# Fitting an antibody to a mycothiol-dependent maleylpyruvate isomerase domain protein

A site that mixes acidic and aromatic side chains poses a chemical problem: covering the rings releases water favorably, but covering the carboxylates is costly unless they find new polar partners. Our target, a mycothiol-dependent maleylpyruvate isomerase metal-binding domain-containing protein from Actinomycetes, presents such a mixture across its helices, strands and loops.

Target sequence: MAHLTELHGTAMGEFDRRVREVKLTDWALPTPCADWDVHDLVNHLTTEQLWVPLLLGGARVEEVGDRLDGDNLGEEPITTWEVASREARTAWLAPSSLESTVHLSFGDAPAELYLWQMTFDLTVHAWDLARALGTDERLDPDLVKEVHAWLSDQDLGPGPMFGAPVEVGPDASPQDRLIARTGRTP

Starting antibody Fv: VH: QVQLQESGPGLVKPSETLSLTCTVSGGSIKDHYWNWIRQPPGKGLEWIGYVFGSTIKNYNPSLKSRVSVSVDTSKNQFSLNLGSVTAADTAVYYCARNLSKATPEGKGGLLLPAVYWGQGTLVTVSS VL: QSALTQPASVSGSPGQSITISCTGTSSDIGGNNYVSWYQQHPGKAPKLMIYDVSYRPSGVSNRFSGSKSGNTASLTISGLQAEDEADYYCSSYTDNGNAVFGGGTKLTVL

In silico complex, binder last:
């Protein structure tokens, strides 16, 4: 429990520092997510943060409806990300948050699973954003190790966000192995 | 790769409780949805229920009054109890794990279909 | 009975394409529901062929494809082969989180 919330904090930091590097001319750059430019990628994770306090607070998806559909970044995208991420982090750090159940469209899920999914999404998309911007792609080594270990018990097949695992050489770094596992070329 | 194996009595008398155990190997029982699904001879598939951990459970409304599912993390097993059985409960019983989803995807549509199935075990209800 | 309607049987010749339909309602197929398809050979457990309407798990041939329009999901098998002869089930989760199956379709390869 405490370890997962620390990993989440590390993953949030990895994505946050790349968001702060986005320049006014970068928002339309393509990303490794085939259908997403930088704006789409940052909007995706900002929207995911906006869901967190609602779901941890006991809201049901149908009660929220379509309020979070579409563009949530608006005129000040980096500021919007910062506020959303801070409020989501605060909700995760609240006492007993990981013991709760979140109410999803198609059934309940433990908050701990939701936090693992969020941590993985932040980690991989931090790399996507760095690749799109041409900035430092290095992720925290302990985060990489723990996320990869968790992912080994998950199914990751071809889909909109992930392709078939990419081959890597015998000397590939732990990070390259994680990135290749998701169908991305390191 | 995860593997599932059903075990339990193949013959159960009417009005008694049908009890089955699914043993999971090659993966952890944690953080997944685990199902019981049955198939009467010559008929289609019928979902019985699923469990996630010790507290998140959902059952087929037509069976809910007679069914319970439980998890034993120390043995990496989950179990089915179906009470007050009749001949209509004769079926091949499968345990299965849902496909997992690694990302949150906003509204959290996380219930993906069963992907890893046991081989099935026939349970006959007969006096 | 099953909440989802499938034809009882379909048939085709080797090399042909066939489509199996699965019809439900806005609460199990037509909305944002995830639709899946299973193949079951006699005496065997079902095998997941398609999930989330159109995605294939690793190891499933690209001859299998899925789609959805309105309240009807479809499984298409192209280039039919003898080993495709099996029972096929569609499945979905309803808005209440209940899993439902179609009644099954027997595919015969002539």
């Amino acid at each position: 429990m405490a370890h997962l919330t620390e990993l989440h904090g590390t993953a949030m930091g990895e994505f946050d520092r790349r968001v702060r590097e986005v320049k006014l001319t970068d928002w339309a750059l393509p990303t490794p997510c085939a259908d997403w430019d930088v704006h789409d990628l940052v909007n995706h994770l900002t929207t995911e943060q906006l869901w967190v306090p609602l779901l941890l607070g006991g809201a049901r998806v149908e009660e929220v409806g379509d309020r979070l559909d579409g563009d949530n970044l608006g005129e000040e995208p980096i500021t919007t990300w910062e506020v959303a991420s801070r409020e989501a982090r605060t909700a995760w750090l609240a006492p007993s948050s990981l013991e709760s159940t979140v109410h999803l469209s198609f059934g309940d899920a433990p908050a701990e699973l939701y936090l693992w999914q969020m941590t993985f999404d932040l980690t991989v998309h931090a790399w996507d954003l760095a690749r799109a911007l041409g900035t430092d792609e290095r992720l925290d080594p302990d985060l990489v190790k723990e996320v990869h270990a968790w992912l080994s018990d998950q199914d990751l097949g071809p889909g909109p966000m992930f392709g078939a695992p990419v081959e890597v050489g015998p000397d590939a770094s732990p990070q390259d192995r994680l990135i290749a596992r998701t169908g991305r070329t390191p | 790769q995860v593997q599932l194996q059903e075990s339990g009595p193949g013959l159960v008398k009417p009005s008694e409780t049908l009890s089955l155990t699914c043993t999971v190997s090659g993966g952890s029982i944690k953080d997944h949805y685990w199902n019981w699904i049955r198939q009467p001879p010559g008929k289609g598939l019928e979902w019985i229920g699923y469990v996630f951990g010790s507290t998140i459970k959902n059952y087929n409304p037509s069976l809910k009054s007679r069914v319970s599912v439980s998890v034993d993390t120390s043995k990496n097993q989950f179990s089915l109890n179906l009470g007050s059985v009749t001949a209509a409960d004769t079926a091949v019983y499968y345990c299965a794990r849902n496909l997992s989803k690694a990302t949150p995807e906003g509204k959290g549509g996380l219930l993906l279909p069963a992907v890893y199935w046991g081989q099935g075990t026939l349970v006959t209800v007969s006096s | 009975q099953s909440a989802l309607t499938q034809p009882a049987s379909v048939s085709g010749s080797p090399g042909q394409s066939i489509t199996i339909s699965c019809t439900g309602t806005s609460s199990d197929i037509g909305g944002n529901n995830y639709v899946s398809w299973y193949q079951q050979h006699p005496g065997k457990a079902p095998k997941l062929m398609i999930y989330d309407v159109s995605y294939r798990p690793s190891g499933v041939s690209n001859r299998f494809s899925g789609s959805k329009s309105g309240n009807t999901a479809s499984l298409t098998i192209s280039g039919l082969q003898a080993e495709d002869e099996a029972d096929y089930y569609c499945s979905s989760y309803t808005d209440n989180g209940n899993a439902v199956f179609g009644g099954g379709t027997k595919l015969t390869v002539l």

Every complex described here is a model, and every outcome is a prediction rather than a measurement. The prefixes H: and L: mark the antibody's heavy and light chains, and residues without a prefix belong to the target. Numbering runs sequentially along each chain and follows no antibody convention. Each step modifies the best design so far, called the baseline.

## Step 1

We change H: valine 115 to alanine in CDR-H3, the third heavy-chain binding loop. The valine has no steady contact with the target.

The substitution is predicted to be tolerated, without a gain, so the baseline stays. Alanine finds no steady partner either, suggesting that this side chain matters little to the interface.

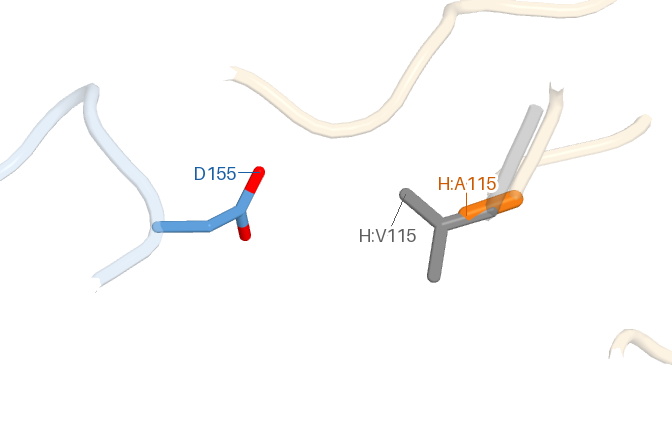
H: valine 115 to alanine is shown with Asp155, with the old side chain gray, the new one orange and the target blue. These views use one predicted model apiece and draw its polar contacts as dashes; a bond that most other predictions lack is treated as absent in the text.

## Step 2

Here we pair H: lysine 101 to arginine with H: valine 115 to leucine. The lysine's backbone hydrogen-bonds to Gln117, while the valine lacks a partner.

Predicted binding is about the same, and neither substitution is kept. Arginine preserves the backbone bond, as expected for a conservative exchange. H:Leu115 reaches Asp155 without evident benefit.

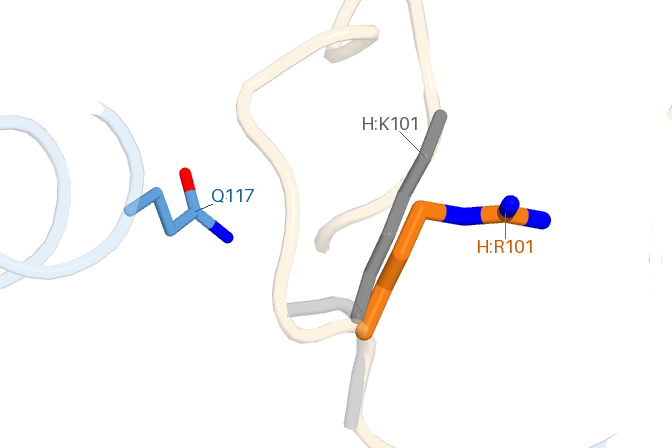
H: lysine 101 to arginine is shown with Gln117.

## Step 3

This step combines H: phenylalanine 52 to isoleucine, H: serine 100 to tyrosine and H: lysine 107 to tyrosine. The phenylalanine, in CDR-H2, rests against Pro110 and Leu113. The serine hydrogen-bonds to Gln154 and Asp155, and the lysine lies along Trp51 and Val61 while forming a salt bridge with Asp69.

The combination is predicted to be severely damaging and is dropped. The model cannot place this antibody reliably, so its contacts are unknown. Lost packing, lost polar bonds and crowding by the tyrosines could all contribute.

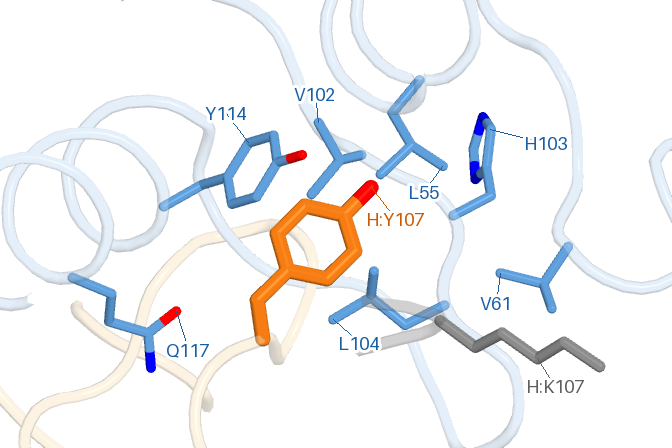
H: lysine 107 to tyrosine is overlaid on the baseline pose, with Leu55, Val61, Leu104 and Tyr114.

## Step 4

The only substitution is H: serine 100 to lysine. Serine bonds to Gln154 and to both the side chain and backbone of Asp155.

This is predicted to weaken binding greatly, and serine stays. No dependable binding arrangement emerges. Although lysine complements aspartate in charge, it probably cannot reproduce the close geometry of a small hydroxyl group.

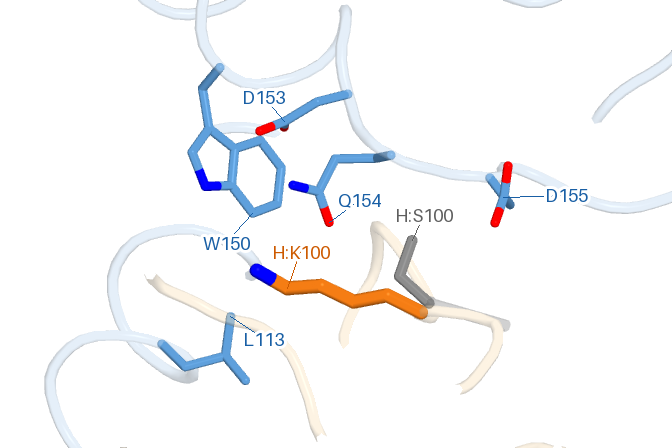
H: serine 100 to lysine appears with Trp150, Asp153, Gln154 and Asp155.

## Step 5

Next comes H: glutamate 105 to tyrosine, in the middle of CDR-H3, where the glutamate only grazes Glu48.

By the score the variant is far inferior, so it is discarded. Its placement on the target is uncertain, and the old contacts do not explain the loss. Glutamate may support the loop's shape, or a ring may be awkward here.

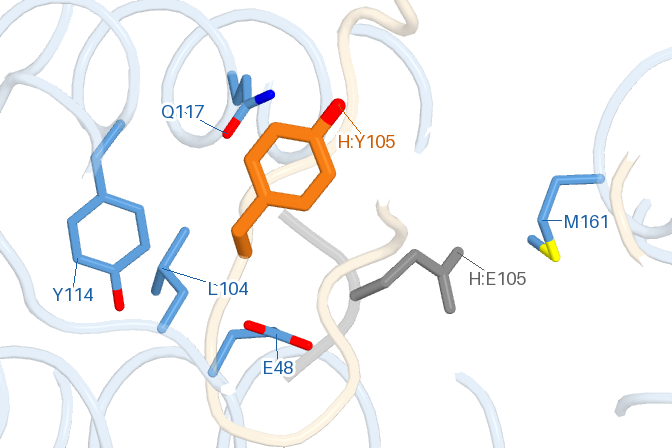
H: glutamate 105 to tyrosine is overlaid on the baseline pose, with Glu48, Tyr114, Gln117 and Met161.

## Step 6

We change H: histidine 32 to lysine in CDR-H1 and H: glycine 106 to glutamine in CDR-H3. Histidine hydrogen-bonds to Asp153, and the glycine backbone bonds to Glu48.

The pair is level with the baseline by the score and is not adopted. Lysine forms a salt bridge with Asp153, while glutamine bonds to Glu48 and touches Trp51 and Leu55. The cost of dehydrating and ordering these flexible side chains may cancel their gains.

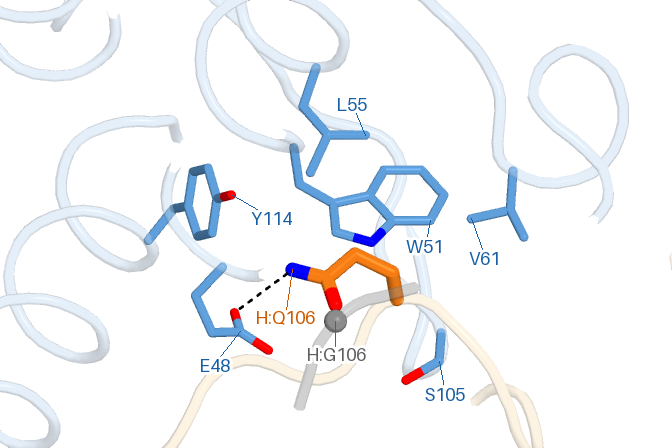
H: glycine 106 to glutamine is shown with Glu48, Trp51 and Leu55.

## Step 7

Within CDR-H3 we change H: glycine 106 to proline, H: glycine 108 to lysine and H: leucine 111 to lysine. The old residues respectively bond to Glu48, brush Leu104 and lean on Phe106.

This combination is predicted to strengthen binding and becomes the baseline. Proline gives up the Glu48 bond and settles against Trp51 and Leu55 on a target helix. The H:Lys108 backbone bonds to Ser105, and H:Lys111 keeps the Phe106 contact. Proline may stiffen the loop while covering a nonpolar patch, but its contribution is not isolated.

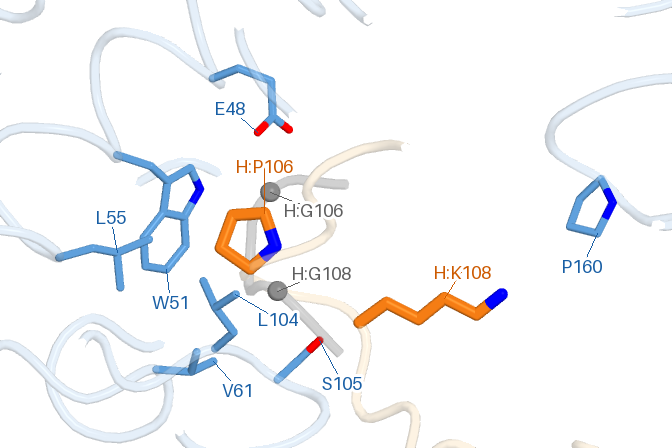
H: glycine 106 to proline and H: glycine 108 to lysine appear with Trp51, Leu55, Leu104 and Ser105.

## Step 8

We combine H: glutamate 105 to phenylalanine with H: leucine 110 to phenylalanine. In this baseline, glutamate lightly touches Ser105 and Met161, and leucine skims Ser105 and Phe106.

Binding is predicted to weaken sharply, and both substitutions are dropped. H:Phe105 meets His44 and bonds to Ser105 through its backbone, while H:Phe110 remains loosely engaged. Elsewhere, H:Ser100 loses its Gln154 bond, suggesting that the added bulk disturbs the loop.

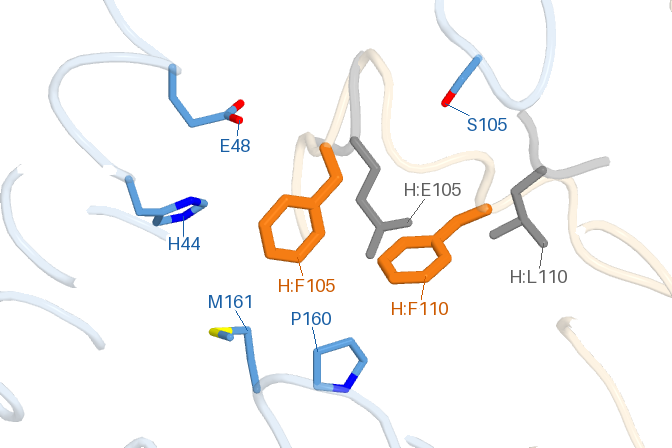
H: glutamate 105 to phenylalanine and H: leucine 110 to phenylalanine appear with His44, Ser105 and Met161.

## Step 9

The substitutions are H: glutamate 105 to tyrosine, H: lysine 108 to asparagine and H: leucine 112 to phenylalanine. Glutamate brushes Ser105 and Met161, the lysine backbone bonds to Ser105, and leucine rests on Phe106.

The result is inferior by the score, leaving the baseline in place. Tyrosine contacts Met161 and makes a backbone bond to Ser105, but the other new residues lack steady partners. H:Ser100 loses bonds to Gln154 and Asp155 while gaining a backbone pairing with Asp155, possibly a poor trade.

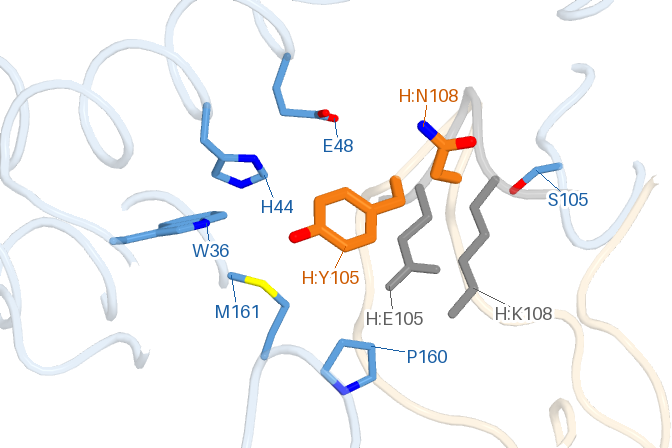
H: glutamate 105 to tyrosine and H: lysine 108 to asparagine appear with Ser105, Pro160 and Met161.

## Step 10

We change H: lysine 101 to phenylalanine, H: threonine 103 to asparagine and H: proline 104 to histidine. Lysine contacts Phe106 and Gln117, and threonine meets Phe120 and Phe162. Proline nestles among Glu48, Tyr114, Gln117, Met118 and Asp121.

The set is predicted to be damaging and is not kept. The antibody shifts, with H:Phe101 reaching Phe120 and Trp150 and H:Ala102 losing them. H:Asn103 bonds to a target loop's backbone, while H:His104 merely grazes Met161. Losing proline's snug fit may outweigh the new contacts, though the causes cannot be separated.

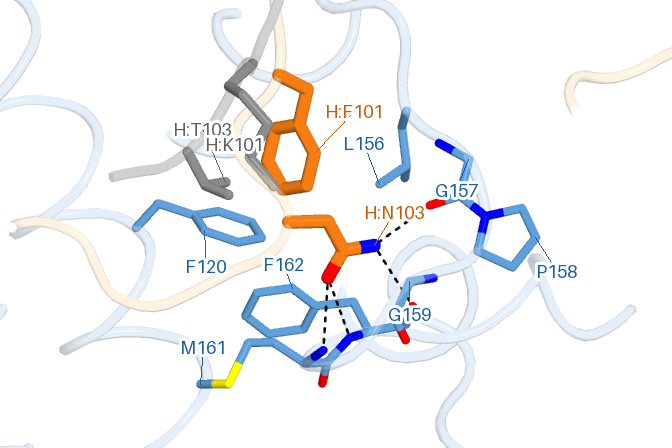
H: threonine 103 to asparagine and H: lysine 101 to phenylalanine appear with Phe120, Leu156 and Phe162, with the old binder overlaid on the new pose.

## Step 11

At the base of CDR-H3 we change H: arginine 97 to aspartate. Arginine forms a salt bridge with Asp155.

The reversal is predicted to be strongly damaging, so arginine stays. Aspartate has no steady partner, the antibody shifts, and contacts from CDR-H1 and CDR-H2 are lost. Replacing attraction with repulsion beside an acidic loop is the likely cause.

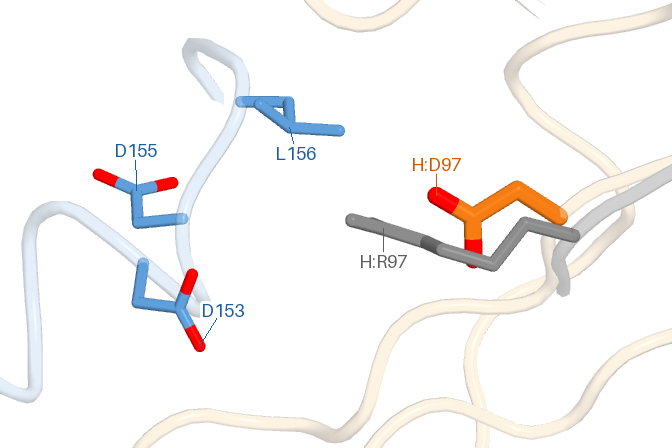
H: arginine 97 to aspartate is shown with Asp153, Asp155 and Leu156.

## Step 12

In CDR-H1, H: tyrosine 33 to phenylalanine removes just a hydroxyl. Tyrosine lies against Phe106 and hydrogen-bonds to the Asp108 backbone.

This is predicted to weaken binding, and tyrosine is retained. Phenylalanine makes only glancing contact with Asp108, suggesting that the hydroxyl both supplies a bond and positions the ring.

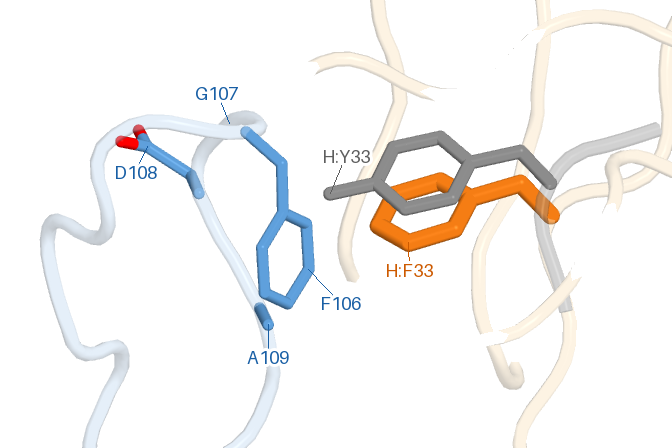
H: tyrosine 33 to phenylalanine is shown with Phe106, Gly107, Asp108 and Ala109.

## Step 13

We change H: leucine 110 to isoleucine, moving a branch closer to the backbone. Leucine only skims Ser105 and Phe106.

The substitution is predicted to be advantageous and enters the baseline. Isoleucine makes the same faint contacts, so they do not explain the gain. Its branching may favor a useful loop conformation.

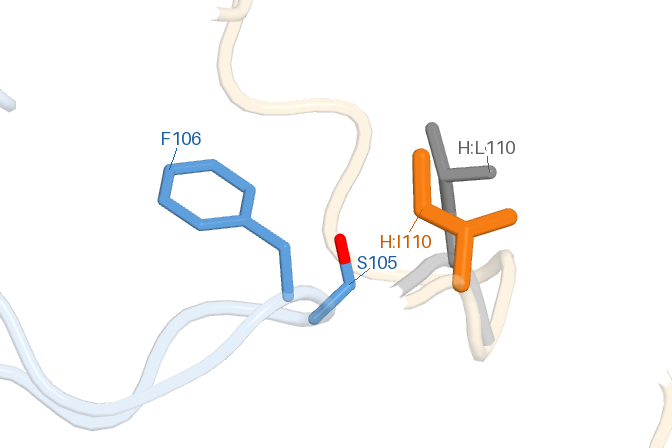
H: leucine 110 to isoleucine is shown with Ser105 and Phe106.

## Step 14

We pair H: threonine 103 to phenylalanine with H: lysine 111 to leucine, which restores the starting residue. Threonine touches Phe120 and Phe162 and bonds to Gln117 through its backbone, while lysine rests on Phe106.

Superior by the score, this pair becomes the baseline. Phenylalanine keeps threonine's contacts and extends to Gly157 and Pro158, and leucine meets Gly107. H:Ala102 also gains backbone pairing with Asp155 and Leu156. Fuller packing in an aromatic pocket is a plausible reason, although neither substitution is tested alone.

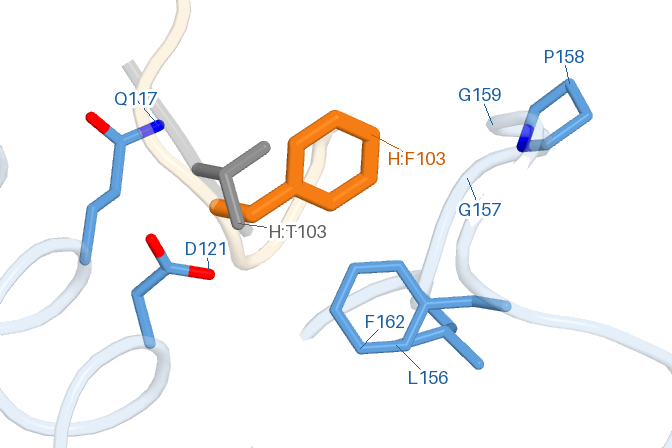
H: threonine 103 to phenylalanine appears with Gln117, Gly157, Pro158 and Phe162.

## Step 15

We change H: aspartate 31 to leucine, H: histidine 32 to tyrosine and H: lysine 107 to glutamine. Aspartate brushes Gln154, and histidine bonds to Asp153. Lysine crosses Trp51 and Val61 to reach Asp69 and the Gly65 backbone.

The combination is predicted to weaken binding greatly and is dropped. Leucine touches Glu112, and tyrosine bonds to Gln154 in place of Asp153. Glutamine preserves the nonpolar contacts but loses Asp69 and Gly65. The missing polar anchors probably matter, though their shares are unknown.

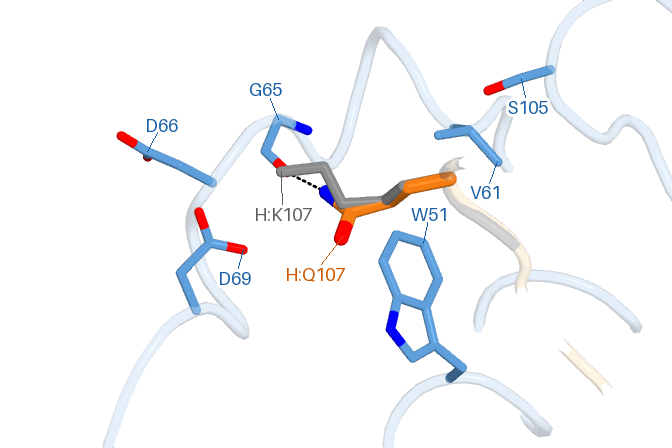
H: lysine 107 to glutamine appears with Trp51, Val61, Gly65 and Asp69.

## What this target wants

The best design comes from step 14 and is predicted to bind far better than the start. It carries H:Phe103, H:Pro106, H:Lys108 and H:Ile110.

Final sequence: VH: QVQLQESGPGLVKPSETLSLTCTVSGGSIKDHYWNWIRQPPGKGLEWIGYVFGSTIKNYNPSLKSRVSVSVDTSKNQFSLNLGSVTAADTAVYYCARNLSKAFPEPKKGILLPAVYWGQGTLVTVSS VL: QSALTQPASVSGSPGQSITISCTGTSSDIGGNNYVSWYQQHPGKAPKLMIYDVSYRPSGVSNRFSGSKSGNTASLTISGLQAEDEADYYCSSYTDNGNAVFGGGTKLTVL

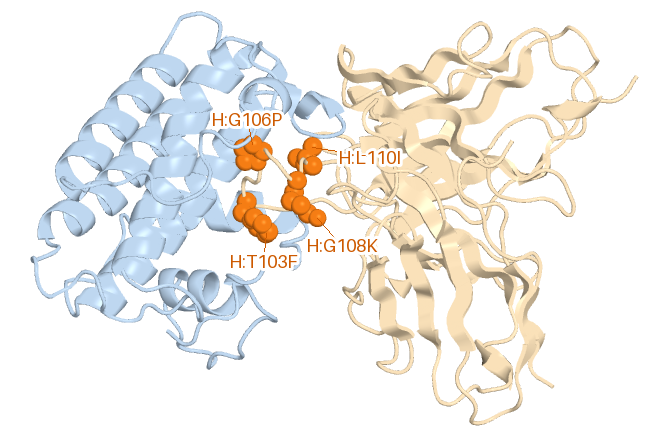
The final complex shows the target in pale blue, the binder in pale orange and the side chains that differ from the start as orange spheres.

The predictions favor a CDR-H3 with closely fitted polar anchors: positive H:Arg97 at Asp155, small H:Ser100 at Gln154 and Asp155, and probably long, positive H:Lys107 at Asp69. In CDR-H1, they favor the H:Tyr33 hydroxyl against the Asp108 backbone.

Between these anchors they favor nonpolar shapes: aromatic H:Phe103 beside Phe120 and Phe162, compact H:Pro104 among the helices, and H:Pro106 against Trp51 and Leu55. These preferences come from combined substitutions, whereas the predicted benefit of branched H:Ile110 is isolated.

The predictions argue against reversing the charge of H:Arg97, putting large residues in place of H:Ser100, or replacing H:Glu105 with an aromatic ring. They also caution against gaining new contacts at the expense of established polar bonds.